# Side-chain swaps in a minibinder against a SurA N-terminal domain protein

A tryptophan set among glutamates marked the site, on a target strand near a hydrophobic patch and an acidic helix. The target was a SurA N-terminal domain-containing protein from Candidatus Sulfomarinibacter. All structures and binding effects here were computed, not measured, and may be mistaken.

Target sequence: MRTTIISLILMAVSHFGVAAETEWETVEEVLAVVGTTPILLSDLELAALVRLVDAEPEEAANTYRSRLLDARIRLEIEFRDIEDGGLLFRLELDPQRARQMLIERGGGTARLDSEFDTKGLVTADLDELVLRVAAVDAFVQQRLRPRISVNMDEIEAAYQQLLVDEIATSDEAVPPLAAVRDRLFQLLVERKLNDEIERWLARAMERQEILRFSR

Starting binder, 66 residues: MERDYTEEEREVFERNPNIKAAFESWVRRQERRERARNGRAGEDFKAVLEVFEDGDIEIIVKRPKR

Backbone model:
């Protein structure tokens, strides 16, 4: 087995004499590489702070961390596809809205400032995440959502499936179609949009080199 | 600023140009963080690149234990 080591002292030479036997501890890791962009442990810590993915009830911490890493890698794949396609300057980004959403999910400015100090994160780290979220949201809303149409036959079919599902899980009478039509429409729009997002992700993954490190 | 790499490291980077780009991006990101924090210029730390037989690569930052 052969190990190659690069030693780099970043921005700091604090002493002329260095102790011959210094114990060292790990403070950062590269978890994945998407194209030429590293995904770091600290990127995952930031993603957790802003709840990029919500934890499920009673979810094990390692399961949540795995889902969070997957989501962060997907975000990077999507962002790189937008960037490589030259779309960033054609999309109408709303980074202030994205920032507000992430701050709210993170429990507000005061909490995030405190956590950033504790974890060694800086404002630029949040700015980068905000840009990625804003770009992907803009692409979804401006390029994918306009492709979605839902007709009345589809709404009626969804209503018939609702009747089957509700009978299986509830004793209550199902409301008439007219009472739920707008909700069914929105549900179908979101389903079709999610399908479009998954097709987009599949194509973007084919164009990206993705390295994931076992840890 | 140009990094001095060992011959083995250069060979790994030649076979894996995405890894070289990722490593150098990480270095630039860490330099930006240290400048923003204002107080870290006096601490020693190092980045370690390890390449294993199965082709896995590990980039780890370490500091002296407190």
């Amino acid at each position: 087995m052969r190990t190659t080591i690069i030693s780099l002292i970043l921005m700091a030479v604090s002493h002329f004499g260095v102790a011959a036997e210094t114990e060292w501890e790990t403070v950062e890791e590269v978890l994945a590489v998407v194209g030429t962009t590293p995904i770091l442990l600290s990127d995952l810590e930031l993603a957790a702070l802003v709840r990029l993915v919500d934890a499920e009830p009673e979810e094990a911490a390692n399961t949540y961390r795995s889902r969070l890493l997957d989501a962060r890698i997907r975000l990077e794949i999507e962002f790189r596809d937008i960037e490589d396609g030259g779309l960033l300057f054609r999309l109408e980004l709303d980074p202030q809205r994205a920032r507000q959403m992430l701050i709210e999910r993170g429990g507000g400015t005061a909490r995030l400032d405190s956590e950033f100090d504790t974890k060694g994160l800086v404002t630029a780290d949040l700015d980068e995440l905000v840009l990625r979220v804003a770009a992907v949201d803009a692409f979804v809303q401006q390029r994918l959502r306009p492709r979605i149409s839902v007709n009345m036959d589809e709404i009626e079919a969804a209503y018939q499936q609702l009747l089957v599902d509700e009978i299986a899980t509830s004793d209550e009478a199902v409301p008439p179609l007219a009472a739920v039509r707008d909700r069914l429409f929105q549900l179908l729009v979101e389903r079709k949009l999610n399908d479009e997002i998954e097709r987009w992700l599949a194509r973007a993954m084919e164009r990206q080199e993705i390295l994931r490190f076992s840890r | 600023m140009e990094r001095d790499y060992t011959e083995e490291e250069r060979e790994v980077f030649e076979r894996n140009p995405n890894i070289k780009a990722a490593f150098e991006s990480w270095v630039r990101r860490q330099e930006r963080r240290e400048r923003a924090r204002n107080g870290r210029a006096g601490e020693d730390f190092k980045a370690v690149l390890e390449v294993f037989e199965d082709g896995d690569i590990e980039i780890i930052v370490k500091r002296p234990k407190r």

At the start, the binder's second strand paired with the target backbone between Glu23 and Val30, passing that tryptophan, Trp24. The binder's second helix crossed target Val33, Pro38 and Leu40 and pointed arginines toward acidic side chains.

## 1. F23G/R33M/E50D

With F23G/R33M/E50D, computed binding went down, and no reliable pose emerged. Helical binder Arg33 had formed salt bridges with target Glu28 and Asp125 and a hydrogen bond with Ser42, while binder Phe23 and Glu50 had little or no contact. Losing the positive charge was a plausible cause, though glycine could also have weakened the helix.

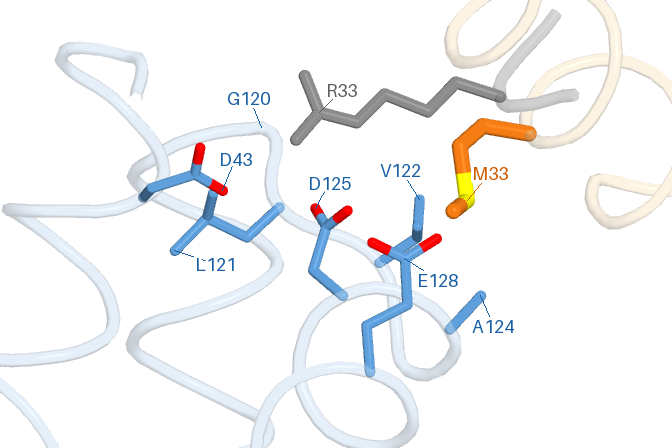
R33M near target Val122, Asp125 and Glu128, with the old side chain gray, the new one orange and target residues blue. Each close-up shows one of several predicted models, with close polar atoms joined by dashes; the text goes by what most predictions agree on, which may be fewer bonds.

## 2. F23W/R32I/V61E

F23W/R32I/V61E left predicted affinity about level and was not kept. On the binder helix, Trp23 reached target Leu8 and Leu10, while Ile32 gave up the salt bridge to target Glu128. Binder Glu61 retained backbone pairing with target Val27 and Glu28, but binder Arg63 lost its salt bridge to target Glu25. Gains and losses may have cancelled.

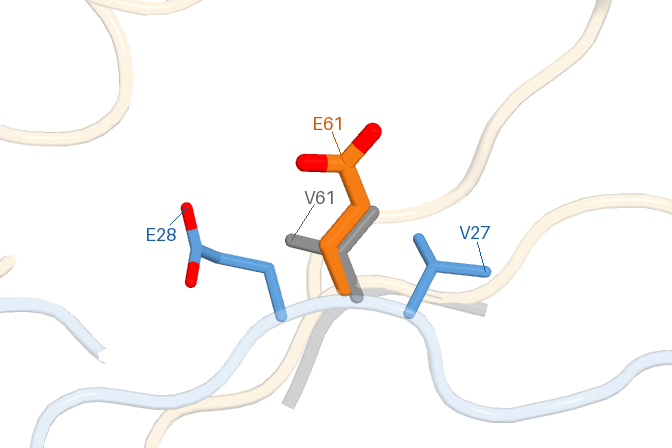
V61E beside target Val27 and Glu28.

## 3. V27D

The single swap V27D was expected to hurt. Binder Val27 had no persistent target contact, yet the variant could not be placed with confidence. Contacts did not explain this, but aspartate, charged and a poor helix former, may have disturbed the binder's second helix.

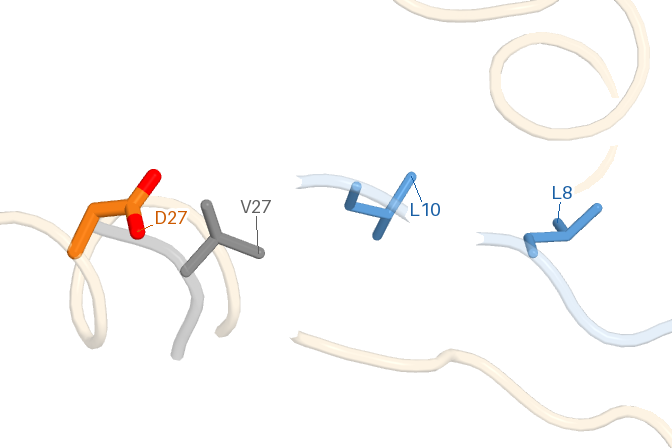
Binder swap V27D with target Leu8 and Leu10.

## 4. E31Q/R33L/V48L

E31Q/R33L/V48L was inferior to the start by the score, and its pose was uncertain. Of the binder residues replaced, only Arg33 had steadily engaged the target, and leucine could not reproduce its salt bridges. As in design 1, charge loss was suspected but not isolated.

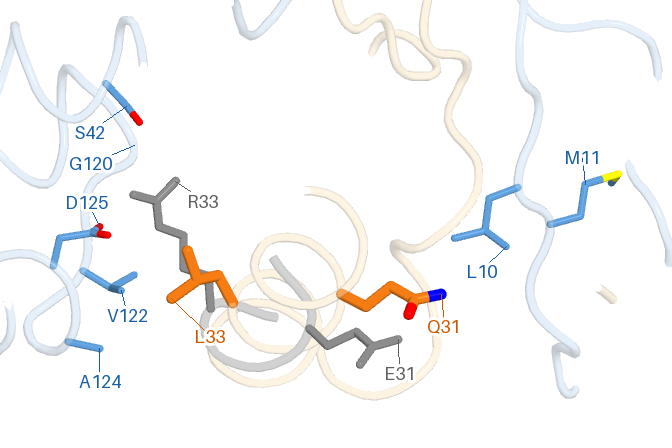
R33L and E31Q with target Leu10, Ser42, Val122 and Asp125.

## 5. D44S

With D44S, computed binding hardly moved, and the start remained the best design so far. This binder loop position only grazed target Val13 and Trp24 with either side chain, which suggested that its charge mattered little.

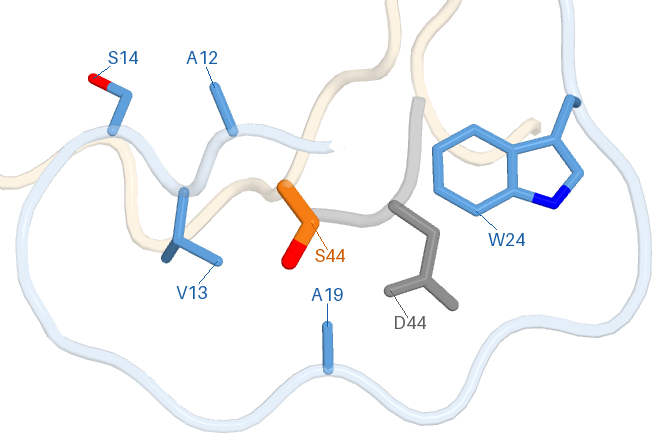
D44S near target Val13, Ser14 and Trp24.

## 6. W26M

W26M was expected to enhance affinity greatly and became the best design so far. On the binder helix, Trp26 had rested on target Leu40, whereas methionine reached Glu28 and Val30 as well. The pose shifted, adding a salt bridge from binder Arg32 to target Asp125 and bringing binder Ile59 and Ile60 against target Phe213 and Glu29, respectively. A flexible nonpolar chain probably let helix and strand settle better than the rigid ring had.

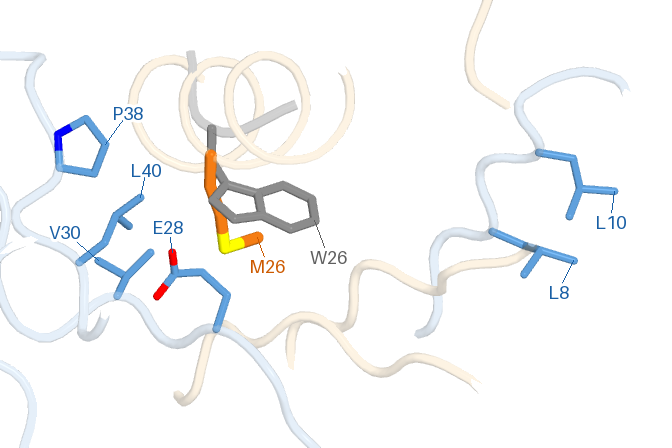
W26M among target Glu28, Val30, Pro38 and Leu40.

## 7. Q30M/A41M/K46Y/K62V

Added to W26M, Q30M/A41M/K46Y/K62V made no clear difference to predicted binding and was dropped. On the binder strands, Tyr46 and Val62 lay against target Trp24 as the lysines had, so that packing seemed not to need a charge. The new methionines only brushed the target.

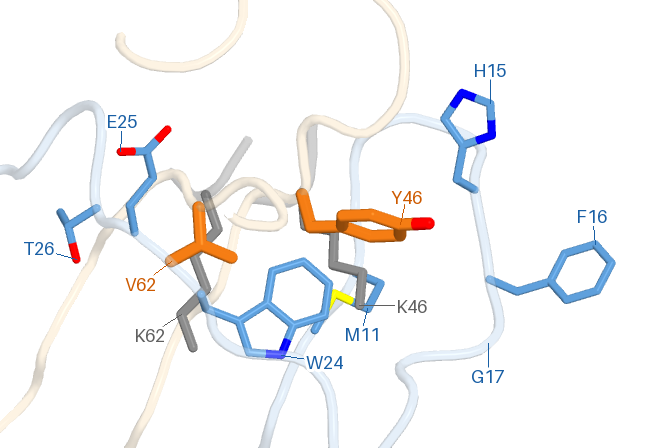
K46Y and K62V near target His15, Trp24 and Glu25, with the old binder laid onto the new pose.

## 8. M26Q/E43D/V61E/P64L

Under M26Q/E43D/V61E/P64L, the modelled interface deteriorated. Binder Gln26 lost methionine's contact with target Glu28, and binder Glu61 kept its backbone bonds but stopped packing against target Val27. Binder Asp43 leaned on target Met11, and Leu64 matched proline's contacts. Added polarity at positions 26 and 61 was a likely cost, although V61E had been tolerated among the swaps of design 2.

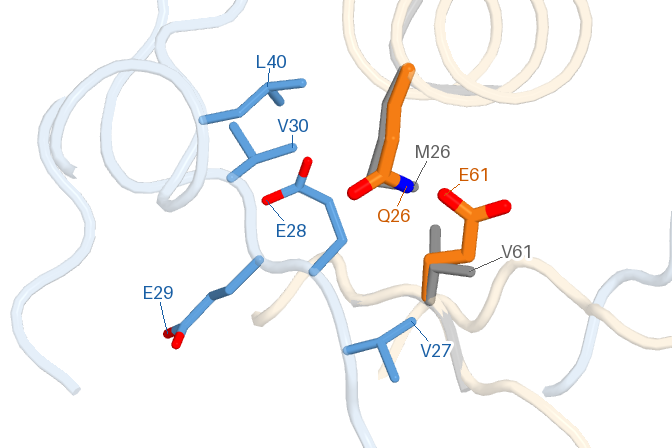
V61E and M26Q with target Val27, Glu28, Val30 and Leu40.

## 9. I19V/A22Y/R32Y

I19V/A22Y/R32Y, all on the binder helix, was expected to reduce affinity sharply. The shorter Val19 no longer reached target Leu211, and Tyr32 forfeited salt bridges to target Asp125 and Glu128. Tyr22 extended beyond alanine's partners, target Val33 and Pro38, to Leu211 and Phe213. Its bulk may have wedged the binder aside, since the pose moved and binder Ile59 left target Phe213.

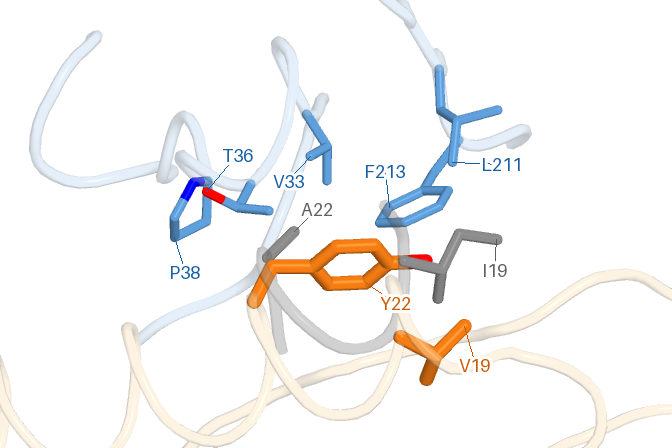
A22Y and I19V by target Val33, Pro38, Leu211 and Phe213.

## 10. R3M

R3M left computed binding essentially unchanged and was not retained. In a binder loop, Arg3 had lacked a lasting partner, while methionine met target Leu8. That peripheral nonpolar contact apparently added little.

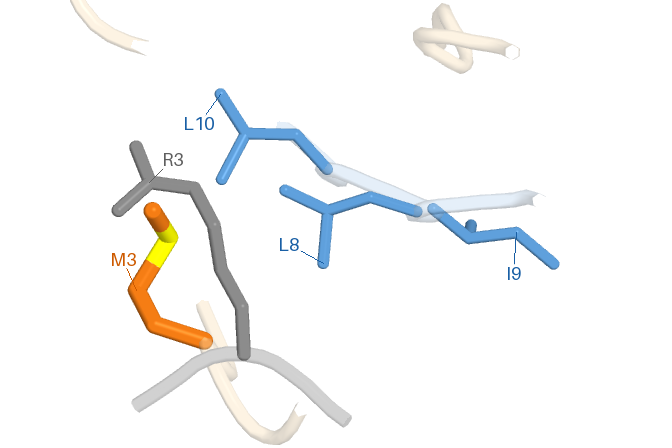
R3M near target Leu8, Ile9 and Leu10.

## 11. A41V/F45Y/D56E/P64K

With A41V/F45Y/D56E/P64K, the modelled interface improved, and these swaps joined W26M in the best design so far. On the binder's second strand, Asp56 had only grazed target Ser214, but the longer glutamate hydrogen-bonded to it and lay against Arg215. Binder position 45 moved from target Met11 to Val27, Lys64 kept target Trp24 but lost Thr22, and binder Val41 stayed clear. In the shifted pose, binder Arg37 bonded to the backbone of target Asp117. The new hydrogen bonds may have contributed, but no swap was isolated.

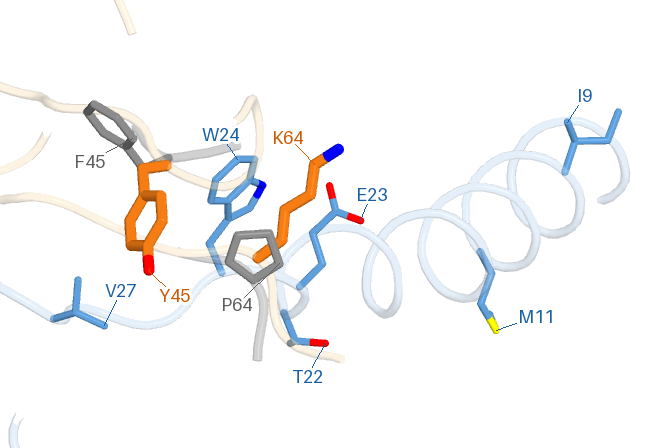
F45Y and P64K with target Met11, Thr22, Trp24 and Val27.

## 12. D4P/E24L/E34L

D4P/E24L/E34L was superior by the score and was carried forward too. These binder positions, in a loop and the second helix, had no stable target contact before or after, so any effect was probably indirect. Binder Arg33 gained packing against target Asp125, and Lys64 against target Thr22. Removing negative charges may have suited the acidic site, or proline and the leucines may have steadied the fold.

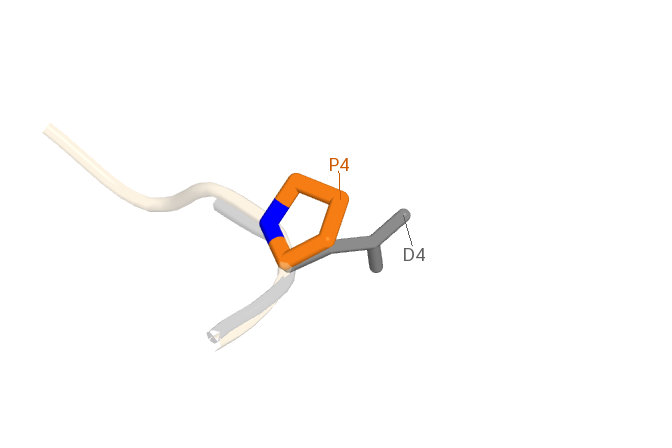
D4P, with no target residue close enough to be drawn.

## 13. F52Y/I57M/E58T

After F52Y/I57M/E58T, computed binding went down relative to design 12. On the binder strands, Tyr52 and Thr58 gained contact with target Arg215, and the like-charge approach of binder Glu58 to target Glu29 disappeared. Binder Met57 still touched target Phe213. These contacts did not explain the decline, though branched isoleucine may have supported the strand better.

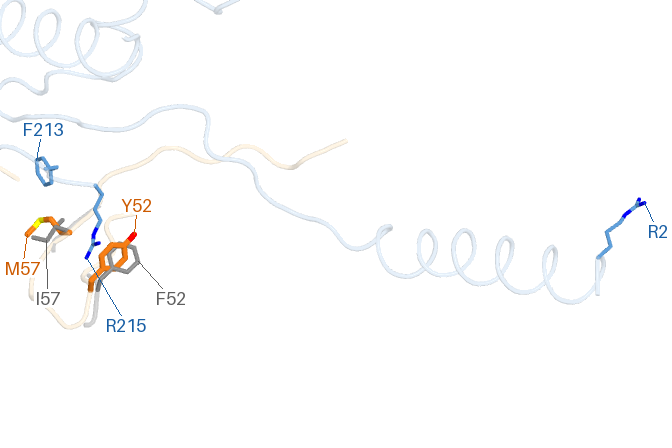
F52Y and I57M near target Arg2, Phe213 and Arg215.

## 14. Q30M

Q30M alone was expected neither to help nor to hurt and was set aside. Either side chain at this binder helix position merely skimmed target Glu28. Binder Arg33 lost its salt bridge to target Asp125 while binder Glu58 gained one to target Arg2, perhaps an even trade.

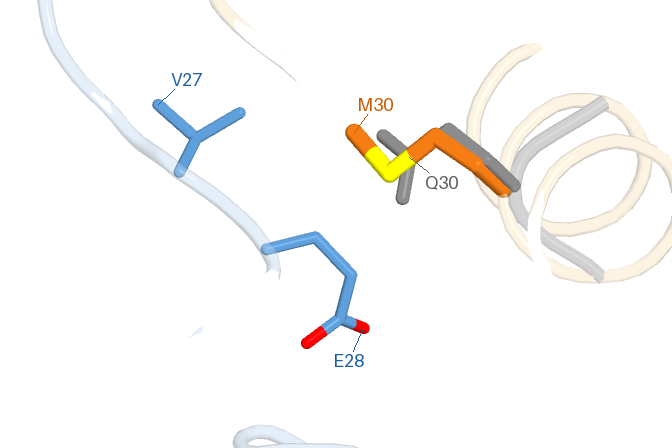
Q30M beside target Val27 and Glu28.

## 15. N18Q/A21E/R29S/K62P

N18Q/A21E/R29S/K62P was expected to hurt badly. Helical binder Arg29 had covered target Leu40 and formed salt bridges with Asp43 and Glu128, all of which serine lost. Binder Pro62 loosened contact with target Trp24 and Glu25 and, lacking a backbone NH, may have distorted its strand. Binder Gln18 still bonded to target Glu209 and Glu21 still met target Thr36, making R29S and K62P the likelier causes.

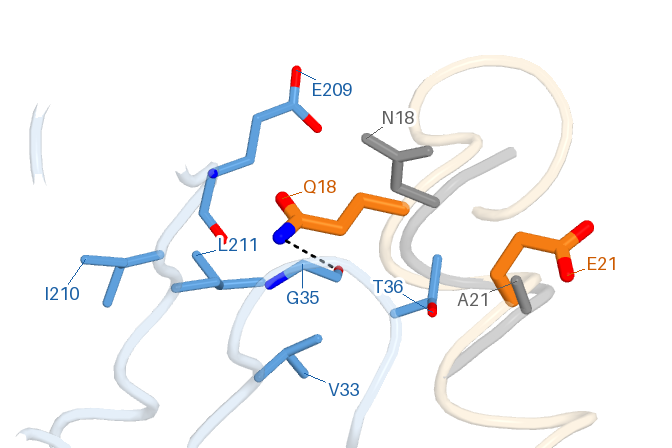
N18Q and A21E near target Gly35, Thr36 and Glu209, with the old binder laid onto the new pose.

## 16. R37M/E58P/I59K

With R37M/E58P/I59K, the modelled interface deteriorated markedly. Binder Met37 lacked arginine's hydrogen bond to target Asp117. The paired strand also slipped by one residue: binder Pro58 took over the backbone bond to target Val30 from position 59, and binder Ile60 paired with target Val27 and Glu28. Proline, or a lysine where isoleucine had faced nonpolar target Val30 and Phe213, plausibly forced the slip.

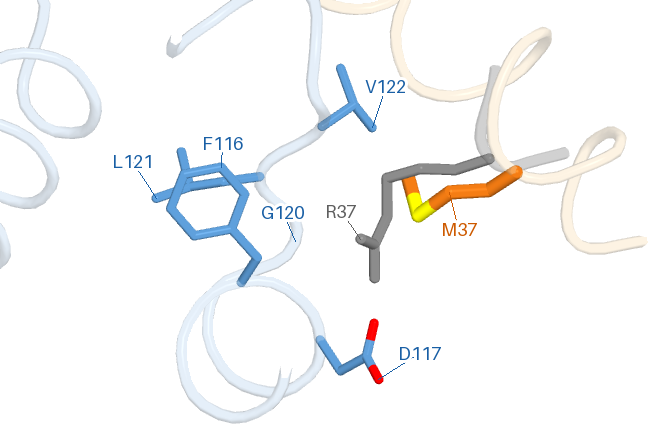
R37M near target Asp117, Gly120 and Val122.

## 17. A22F/R29N/R37H

A22F/R29N/R37H was far inferior by the score and gave no dependable pose. On the binder helix, a ring again replaced the alanine facing target Val33 and Pro38, and shorter, largely neutral residues replaced arginines that had reached target Asp43, Glu128 and Asp117. Crowding and lost polar bonds could both have contributed.

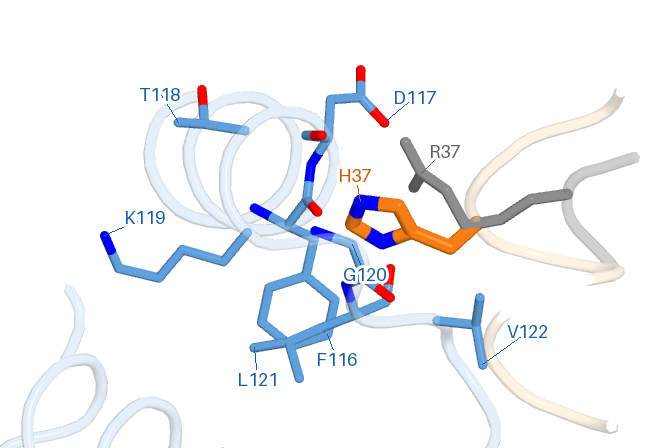
R37H near target Asp117, Gly120 and Val122, with the variant laid onto the earlier design's pose.

## The final design and what the target favored

Design 12 was the overall best, with predicted binding far above the start. It carried D4P/E24L/W26M/E34L/A41V/F45Y/D56E/P64K.

Final sequence: MERPYTEEEREVFERNPNIKAAFLSMVRRQERRLRARNGRVGEDYKAVLEVFEDGEIEIIVKRKKR

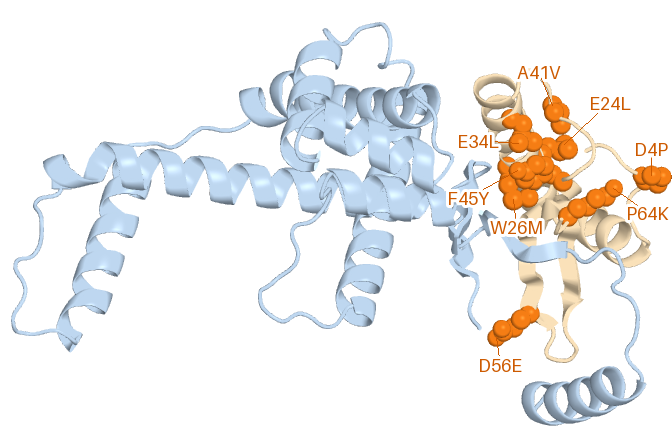
The final complex, with the target pale blue, the binder pale orange and side chains that differ from the start as orange spheres.

On the binder helix, the predictions favored flexible, nonpolar Met26 against target Val30 and Leu40, the only gain traced to a single swap. Combined swaps suggested keeping small Ala22, Ile19 against target Leu211, and arginines at 29, 33 and 37 facing the acidic surface, with weaker evidence for Arg32.

On the paired binder strand, they favored branched, nonpolar Ile57, Ile59 and Val61 against target Phe213, Val30 and Val27, while binder positions 3, 30 and 44 were tolerant. The predictions argued against aromatic bulk at binder position 22, aspartate at 27, lysine at 59, proline at 58 or 62, and removing the helix's positive charges, though of these only the aspartate was tested alone.